Designing a minibinder against a SWIM-type domain protein

The target is a SWIM-type domain-containing protein from the TACK group of archaea, and the sequence shown may be just one domain of it.

Target sequence: MDDEVKRIKIHSMLSSLPWRSAIKALKYALRDKVERHSFSPSGRYFYVVRGELSDHIVLDDVFCSCMDHYLNVVIRGKRRACHHIASVVIAREFGKIREIEHKDQEFLGILRKIMLSEGMVIDV

The binder is a helical minibinder of 93 residues.

Starting design: MSSLRENARRIVRYLERRGIESRESDREYLGRALRGAEIVREVYAEKFGGRRRRSRERRRRVVYPLLYKVAMLRRLDPDISDETIKSIVREML

Structure prediction before any mutation:
């Protein structure tokens, strides 16, 4: 895909977000905050976006573990993606994804660790 | 306010639309989501004992997002056991 098509794709993605979210997506993508964790021998993978306070799991263009995706994409249907998904798309187009390889035995442990980074107790 | 069952159904519906030509019947798929809701409810009761009424806001901020995360775990690892999910939910609560 040539650079003009990539640029149009990224512009379209960013234009679909609130402007503050678009800035965050660009920052994450360009500051090496997007990782691809792959597991052998199964070939399974997921993305991780390293946030300031918590990390988030992203499954392609479908799922993000963050609250914004849950509320505004899944429940309310107000948007097609959160800025973490956008950051993965942008990082992939720019070749800025950090690749990290693991054994399948580590799968649940890594998932658990990342999910717990989000599992902050909400004070009532 | 929407119930845990209704929230589980919304999550299942989203997953069906986005990810996968689901090969499971609607009953099986919904059953897994409702089992996730049962796990979250069980752990919540263990930890807090039902000593006081749960506010609608606490359900929104804590319980429903946990149900979403359980659905995500089952999608990431379809063979994950209920006991493993329960263990993870305990740590998140």
């Amino acid at each position: 895909m040539d650079d003009e098509v990539k640029r149009i794709k990224i512009h379209s993605m960013l234009s679909s977000l609130p402007w503050r979210s678009a800035i965050k997506a660009l920052k994450y993508a360009l500051r090496d905050k997007v990782e691809r964790h792959s597991f052998s021998p199964s070939g399974r993978y997921f993305y991780v976006v390293r946030g300031e306070l918590s990390d988030h799991i992203v499954l392609d263009d479908v799922f993000c573990s963050c609250m914004d995706h849950y509320l505004n994409v899944v429940i309310r249907g107000k948007r097609r993606a959160c800025h973490h998904i956008a950051s993965v798309v942008i990082a992939r187009e720019f070749g800025k994804i950090r690749e990290i390889e693991h054994k399948d035995q580590e799968f649940l442990g890594i998932l658990r660790k990342i999910m717990l980074s989000e599992g902050m107790v909400i004070d009532v | 306010m929407s119930s845990l069952r209704e929230n589980a159904r919304r999550i299942v519906r989203y997953l069906e639309r986005r990810g996968i030509e689901s090969r499971e019947s609607d009953r099986e798929y919904l059953g897994r989501a409702l089992r996730g809701a049962e796990i979250v409810r069980e752990v919540y009761a263990e930890k807090f004992g039902g000593r006081r009424r749960r506010s609608r806001e606490r359900r929104r901020r804590v319980v429903y997002p946990l149900l979403y995360k359980v659905a995500m775990l089952r999608r990431l690892d379809p063979d994950i056991s209920d006991e493993t999910i329960k263990s993870i939910v305990r740590e998140m609560l």

The site on the target includes strand residues such as Phe46, Ile57, Leu59 and Phe63, a helical stretch from Met67 to Ile75, and another from Phe107 to Glu118. The binder faces it with helices 1, 3 and 4. All structures and binding effects here are computed, not measured, and may be mistaken. Every mutation is in the binder, and each variant is compared with the template, the best design so far.

Variant 1. What happens with Leu73 to Gln, Ser87 to Asp and Glu91 to Arg? Prediction: the calculation strongly disfavors them. In the template, Leu73 rests on target Met115, while Ser87 hydrogen-bonds to target Arg112 and Glu91 forms a salt bridge with it. The variant cannot be placed reliably on the target. Lost hydrophobic contact and repulsion between arginines are plausible causes, but cannot be separated.

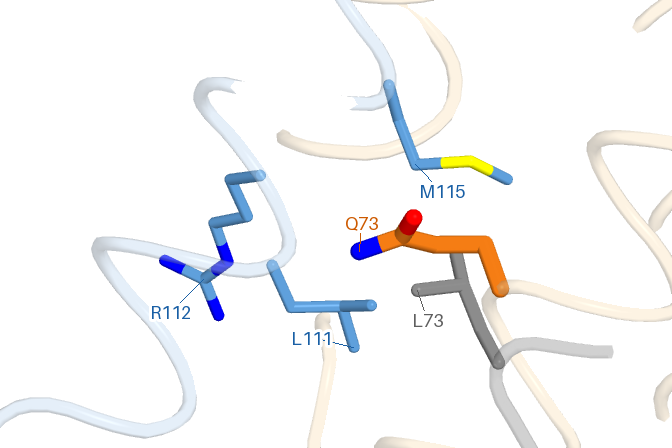
Leu73 to Gln near target Leu111, Arg112 and Met115, with the old side chain gray, the new one orange and target residues blue. In every panel, a dashed line is a polar contact in that particular model; the text follows the consensus of the predictions, so the two can differ.

Variant 2. How do Ile11 to Leu, Met72 to Tyr and Leu73 to Trp fare? Prediction: they are strongly disfavored. Met72, in helix 3, lies against target Ile57, Phe63, Cys64, Ser65 and Met115, whereas Tyr72 reaches only Leu59 and Phe63. Trp73 adds target Leu111, and Leu11 loses an already faint contact. Two larger neighboring side chains may prevent the helix from seating closely.

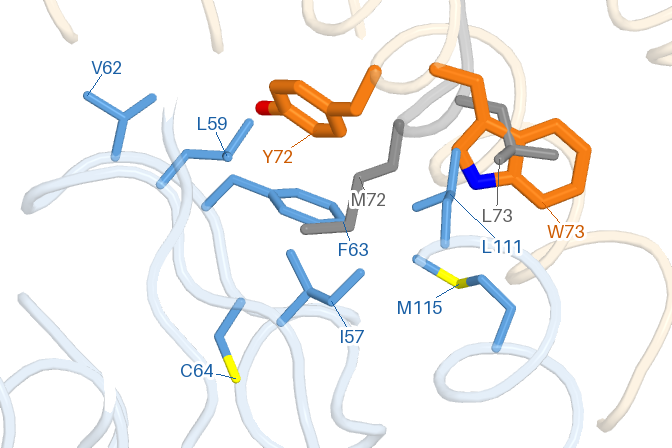
Met72 to Tyr and Leu73 to Trp, with target Ile57, Leu59, Phe63, Leu111 and Met115.

Variant 3. What does Glu91 to Met do by itself? Prediction: it is disfavored by the calculation. Methionine keeps this helix 4 position against target Leu116 and lies along target Arg112, but cannot form the salt bridge. Nonpolar contact seems a poor substitute for a negative charge here.

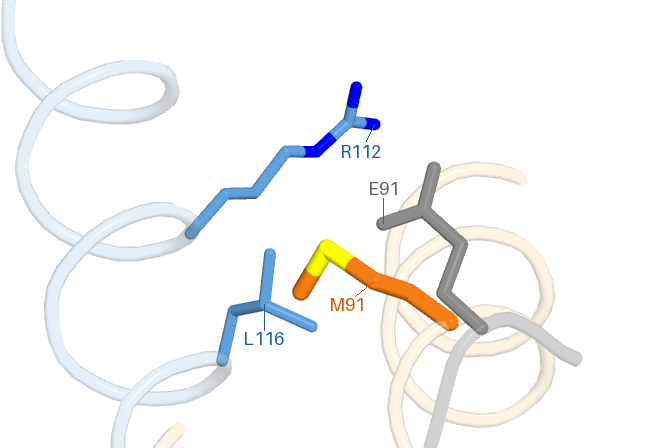
Glu91 to Met beside target Arg112 and Leu116.

Variant 4. And Met72 to Leu? Prediction: the calculation is about indifferent, so the template stays. The shorter leucine retains target Phe63, Ser65 and Met115 but no longer reaches Ile57 or Cys64. Binder helix 1 picks up contacts with target Phe63 and Tyr70, which may compensate.

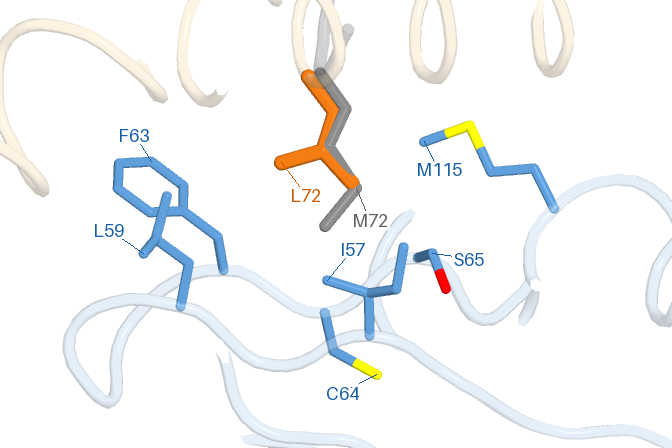
Met72 to Leu among target Ile57, Phe63, Cys64, Ser65 and Met115.

Variant 5. What follows from Arg18 to Phe, Pro65 to Ser and Met92 to Arg? Prediction: the set is disfavored. Phe18 stays on target Val62 but loses the hydrogen bond to the Asp61 backbone, and binder Ser65 gives up target Tyr70. Arg92 trades target Met115 for Met120 and a hydrogen bond to the Glu118 backbone. The losses apparently outweigh the gains, though no single mutation can be blamed.

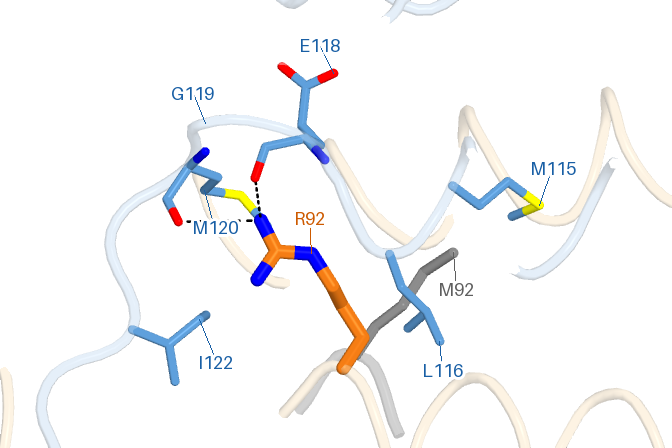
Met92 to Arg near target Met115, Leu116, Glu118 and Met120.

Variant 6. Where do Arg61 to Trp, Glu91 to Asp and Met92 to Trp lead? Prediction: the result is essentially level with the template, which stays. Asp91 keeps its charge but only grazes target Arg112, losing the salt bridge. Trp61 settles on target Met67 and Leu71, and Trp92 keeps target Met115 and Leu116 while hydrogen-bonding to the Met115 backbone. Binder Arg75 also pairs with target Asp60. These gains may offset the shorter acid.

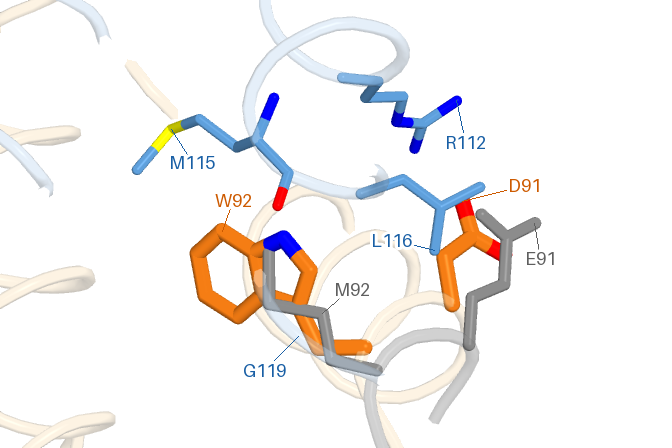
Met92 to Trp and Glu91 to Asp, with target Arg112, Met115 and Leu116.

Variant 7. What about Tyr14 to Asp, Leu15 to Met and Tyr68 to Arg? Prediction: the calculation disfavors this combination. Tyr14, in helix 1, hydrogen-bonds to target His69 and the Val62 backbone and covers Val73 and Val74; Asp14 keeps only Val74. Arg68 retains the bond to the target Cys64 backbone but loses Ser65 and Val74, while Met15 still meets target Phe63. Charged side chains probably suit this largely nonpolar patch less well than aromatic rings.

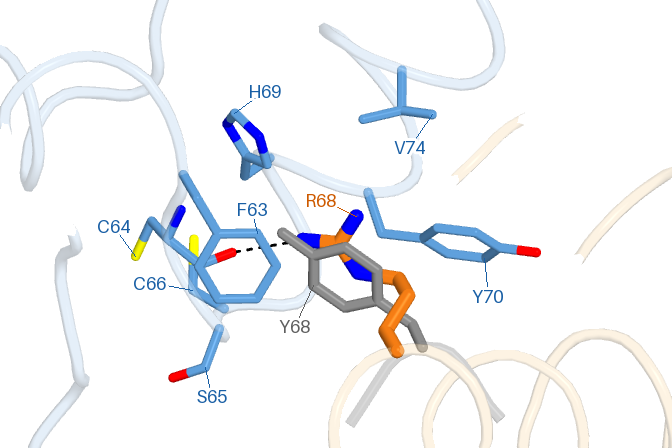
Tyr68 to Arg near target Phe63, Cys64, Ser65, Tyr70 and Val74.

Variant 8. How does the design respond to Arg61 to Leu, Leu76 to Ile and Ile80 to Leu? Prediction: it is neither favored nor disfavored to any clear degree, and the template stays. Ile76 holds target Leu59 and Leu111 and exchanges Phe46 for Phe107. Leu80 loosens the contact with target Leu108, and position 61 remains marginal. This hydrophobic patch seems to tolerate modest changes of shape.

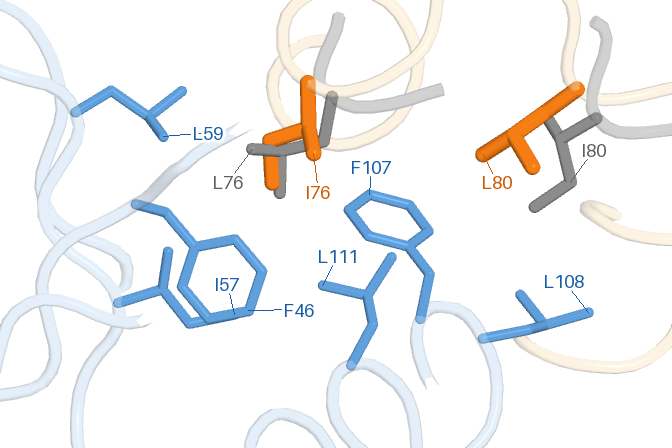
Leu76 to Ile and Ile80 to Leu, with target Phe46, Leu59, Phe107, Leu108 and Leu111.

Variant 9. What comes of Ser87 to Tyr, Ile88 to Glu and Glu91 to Gln? Prediction: the calculation comes down heavily against them. All three positions face target Arg112. Glu88 makes a new salt bridge to it, but Tyr87 loses the serine's hydrogen bond, and Gln91 loses both the original salt bridge and target Leu116. The acid's position may matter, as may keeping residue 88 nonpolar.

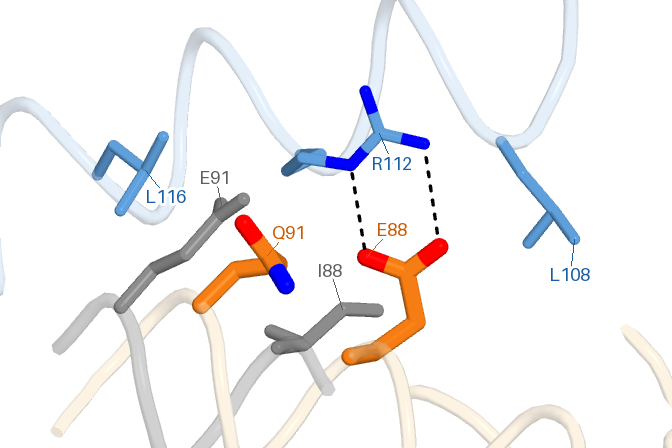
Glu91 to Gln and Ile88 to Glu, with target Leu108, Arg112 and Leu116.

Variant 10. What is the effect of Lys69 to Gln? Prediction: the mutation is disfavored. The lysine, in helix 3, lies along target Met115 and forms a salt bridge with target Glu118. Glutamine hydrogen-bonds to that glutamate and to the target Ser65 backbone, but loses the charge pair and the packing. A long, positive side chain appears to fit better.

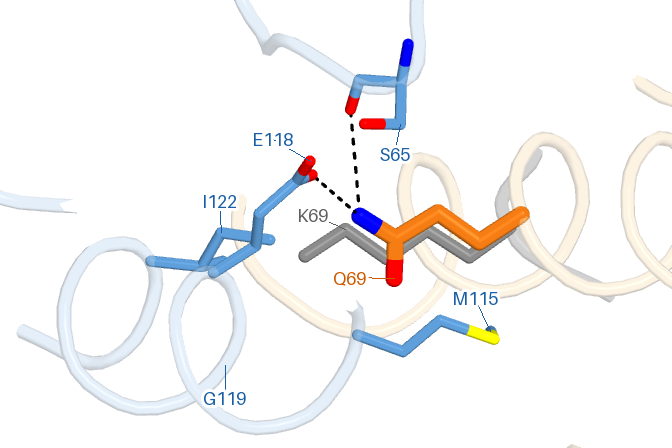
Lys69 to Gln near target Ser65, Met115 and Glu118.

Variant 11. What does Ala71 to Val do? Prediction: it is strongly favored by the calculation and becomes the template. Neither side chain makes lasting contact with the target, and the one gain is a hydrogen bond from binder Arg10 to the target Ile75 backbone. The contacts do not explain so large an effect. Valine might improve packing within the binder and so steady its binding face.

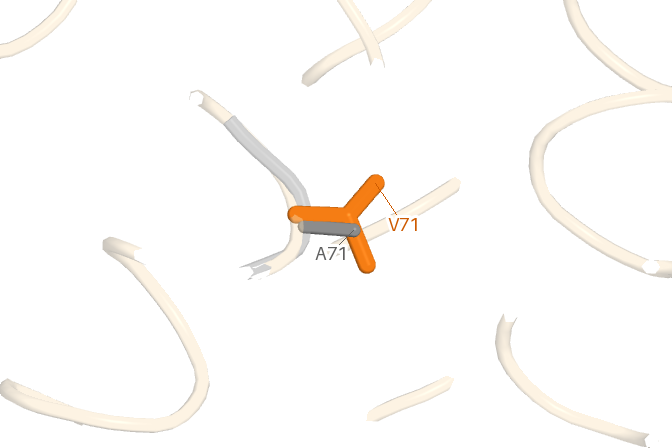
Ala71 to Val, with no target residue close enough to be drawn.

Variant 12. With Val71 in place, how does Asn7 to His fare? Prediction: the calculation finds little difference, and Asn7 stays. Histidine preserves the hydrogen bond from helix 1 to target Tyr70 and adds packing against Tyr70 and Ile75. Binder Arg75 also gains a salt bridge with target Asp60. Extra contacts, then, need not improve a design.

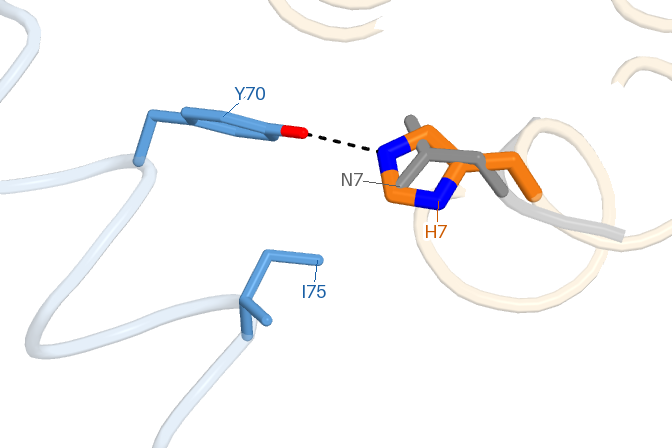
Asn7 to His beside target Tyr70 and Ile75.

Variant 13. What happens with Met72 to Phe, Thr84 to Asn and Ile88 to Phe? Prediction: they are favored, and all three enter the template. Phe72 meets the same target residues as methionine, with a rigid ring. Asn84 leaves target Leu108 and hydrogen-bonds to Arg112 through both side chain and backbone. Phe88 shifts from target Arg112 onto Met115 and Leu116. Polar groups at the arginine and rings on nonpolar surfaces make chemical sense, but the credit belongs to the set.

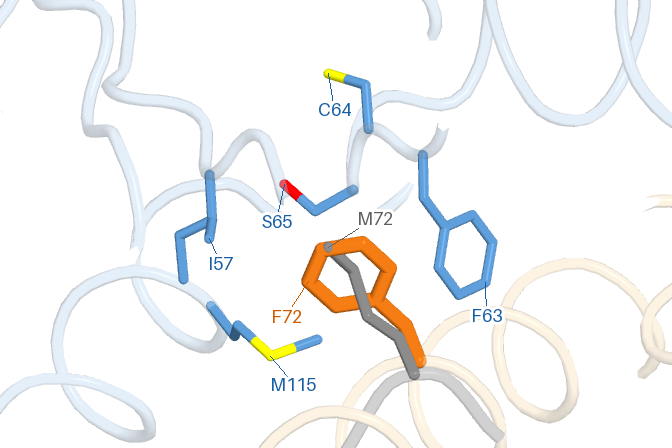
Met72 to Phe among target Ile57, Phe63, Cys64, Ser65 and Met115.

Variant 14. How does Phe72 to Tyr compare? Prediction: tyrosine is disfavored by the calculation. It keeps the ring's contacts and adds hydrogen bonds to the backbone of target Ile57, Leu59 and Phe63, while binder Leu76 loses target Phe46. Burying a hydroxyl may cost more than these bonds repay, or it may crowd the pocket.

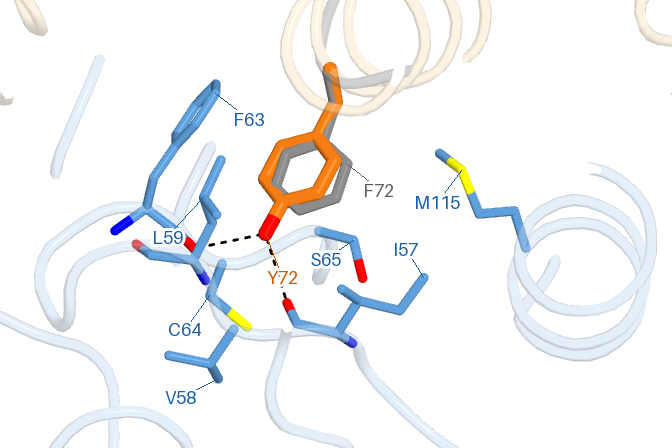
Phe72 to Tyr among target Ile57, Leu59, Phe63, Cys64 and Met115.

Variant 15. What of Tyr14 to Phe, Leu66 to Ala and Arg75 to Tyr? Prediction: the calculation disfavors the trio. Phe14 still covers target Val73 and Val74, but without a hydroxyl it bonds to neither His69 nor the Val62 backbone. Ala66 withdraws from target Met120, and Tyr75 from target Phe63. The hydroxyl at position 14 may be useful, though the other losses could equally account for the result.

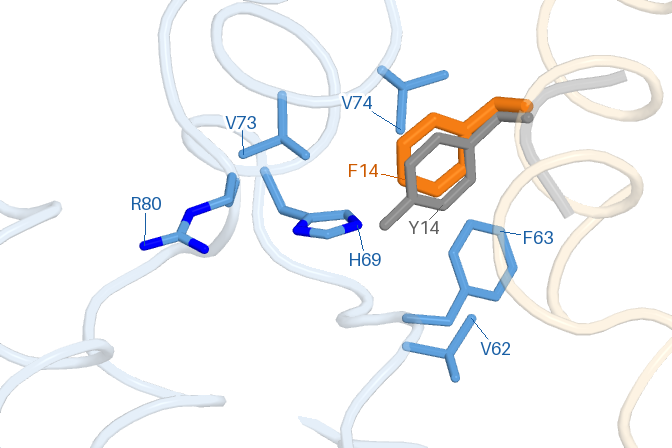
Tyr14 to Phe near target Val62, His69, Val73 and Val74.

Variant 16. Where do Tyr14 to His, Leu66 to Ile and Glu91 to Leu leave the design? Prediction: it is strongly disfavored. His14 keeps target Val73 and Val74 but makes neither of the tyrosine's hydrogen bonds. Ile66 loses target Met120, and Leu91 retains target Leu116 without the salt bridge to Arg112. Weakening three helices' contacts at once probably compounds the cost.

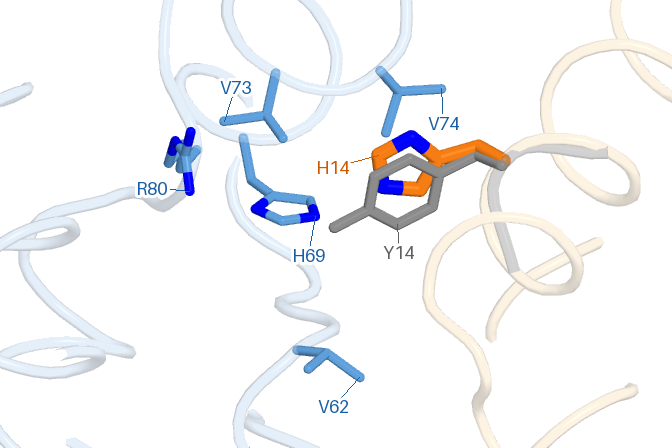
Tyr14 to His near target Val62, His69, Val73 and Val74.

Variant 17. What results from Arg18 to Phe, Tyr64 to Leu and Glu91 to Met? Prediction: this variant is heavily disfavored by the calculation. In the template, Arg18 rests on target Val62 and hydrogen-bonds to the target Arg80 backbone, Tyr64 just brushes target Tyr70, and Glu91 pairs with target Arg112. No dependable bound arrangement emerges for the variant. Removing two polar anchors is a possible cause, consistent with Met91 being disfavored alone.

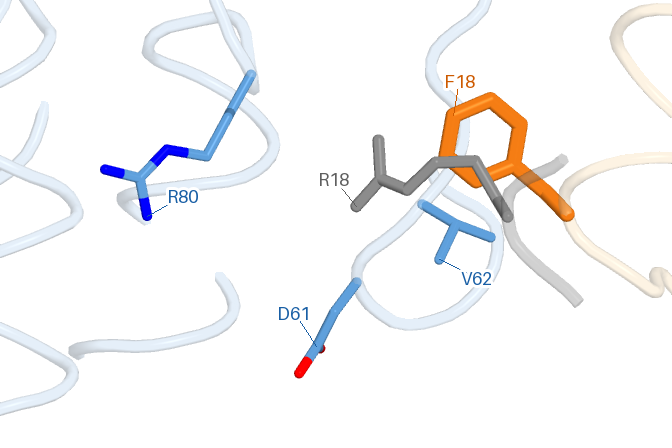
Arg18 to Phe near target Asp61, Val62 and Arg80.

The best design overall is variant 13, carrying Ala71 to Val, Met72 to Phe, Thr84 to Asn and Ile88 to Phe. The calculation strongly favors it over the start and is confident in its modelled interface.

Final design: MSSLRENARRIVRYLERRGIESRESDREYLGRALRGAEIVREVYAEKFGGRRRRSRERRRRVVYPLLYKVVFLRRLDPDISDENIKSFVREML

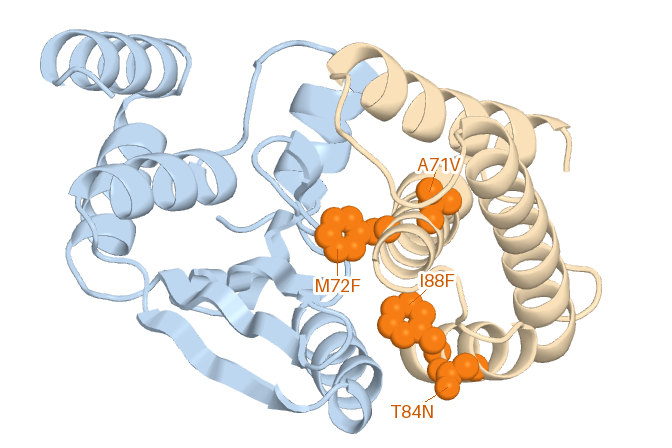
The final complex, with the target pale blue, the binder pale orange and the side chains that differ from the start as orange spheres.

What does this target want from a binder? The predictions favor a hydrophobic center on helix 3. Binder Phe72 fills the pocket around target Ile57, Phe63 and Met115, flanked by Tyr68, Leu73 and Leu76. Methionine and leucine perform alike at position 72, phenylalanine belongs to the best combination, and tyrosine is disfavored. Beside this center, the predictions favor valine over alanine at binder position 71, although it makes no steady target contact.

Around the center, they favor well-placed polar partners: binder Lys69 for target Glu118, and Glu91 for target Arg112, accompanied in the best design by Asn84 and Ser87, with Phe88 and Met92 on the neighboring nonpolar surface. They also lean toward keeping binder Tyr14, whose ring covers target valines while its hydroxyl forms hydrogen bonds, though it is only ever changed alongside other residues. The changes to avoid, by these predictions, are removing the charge at binder position 69 or 91, burying a hydroxyl at 72 and, less certainly, putting charged side chains at 14, 68 or 88.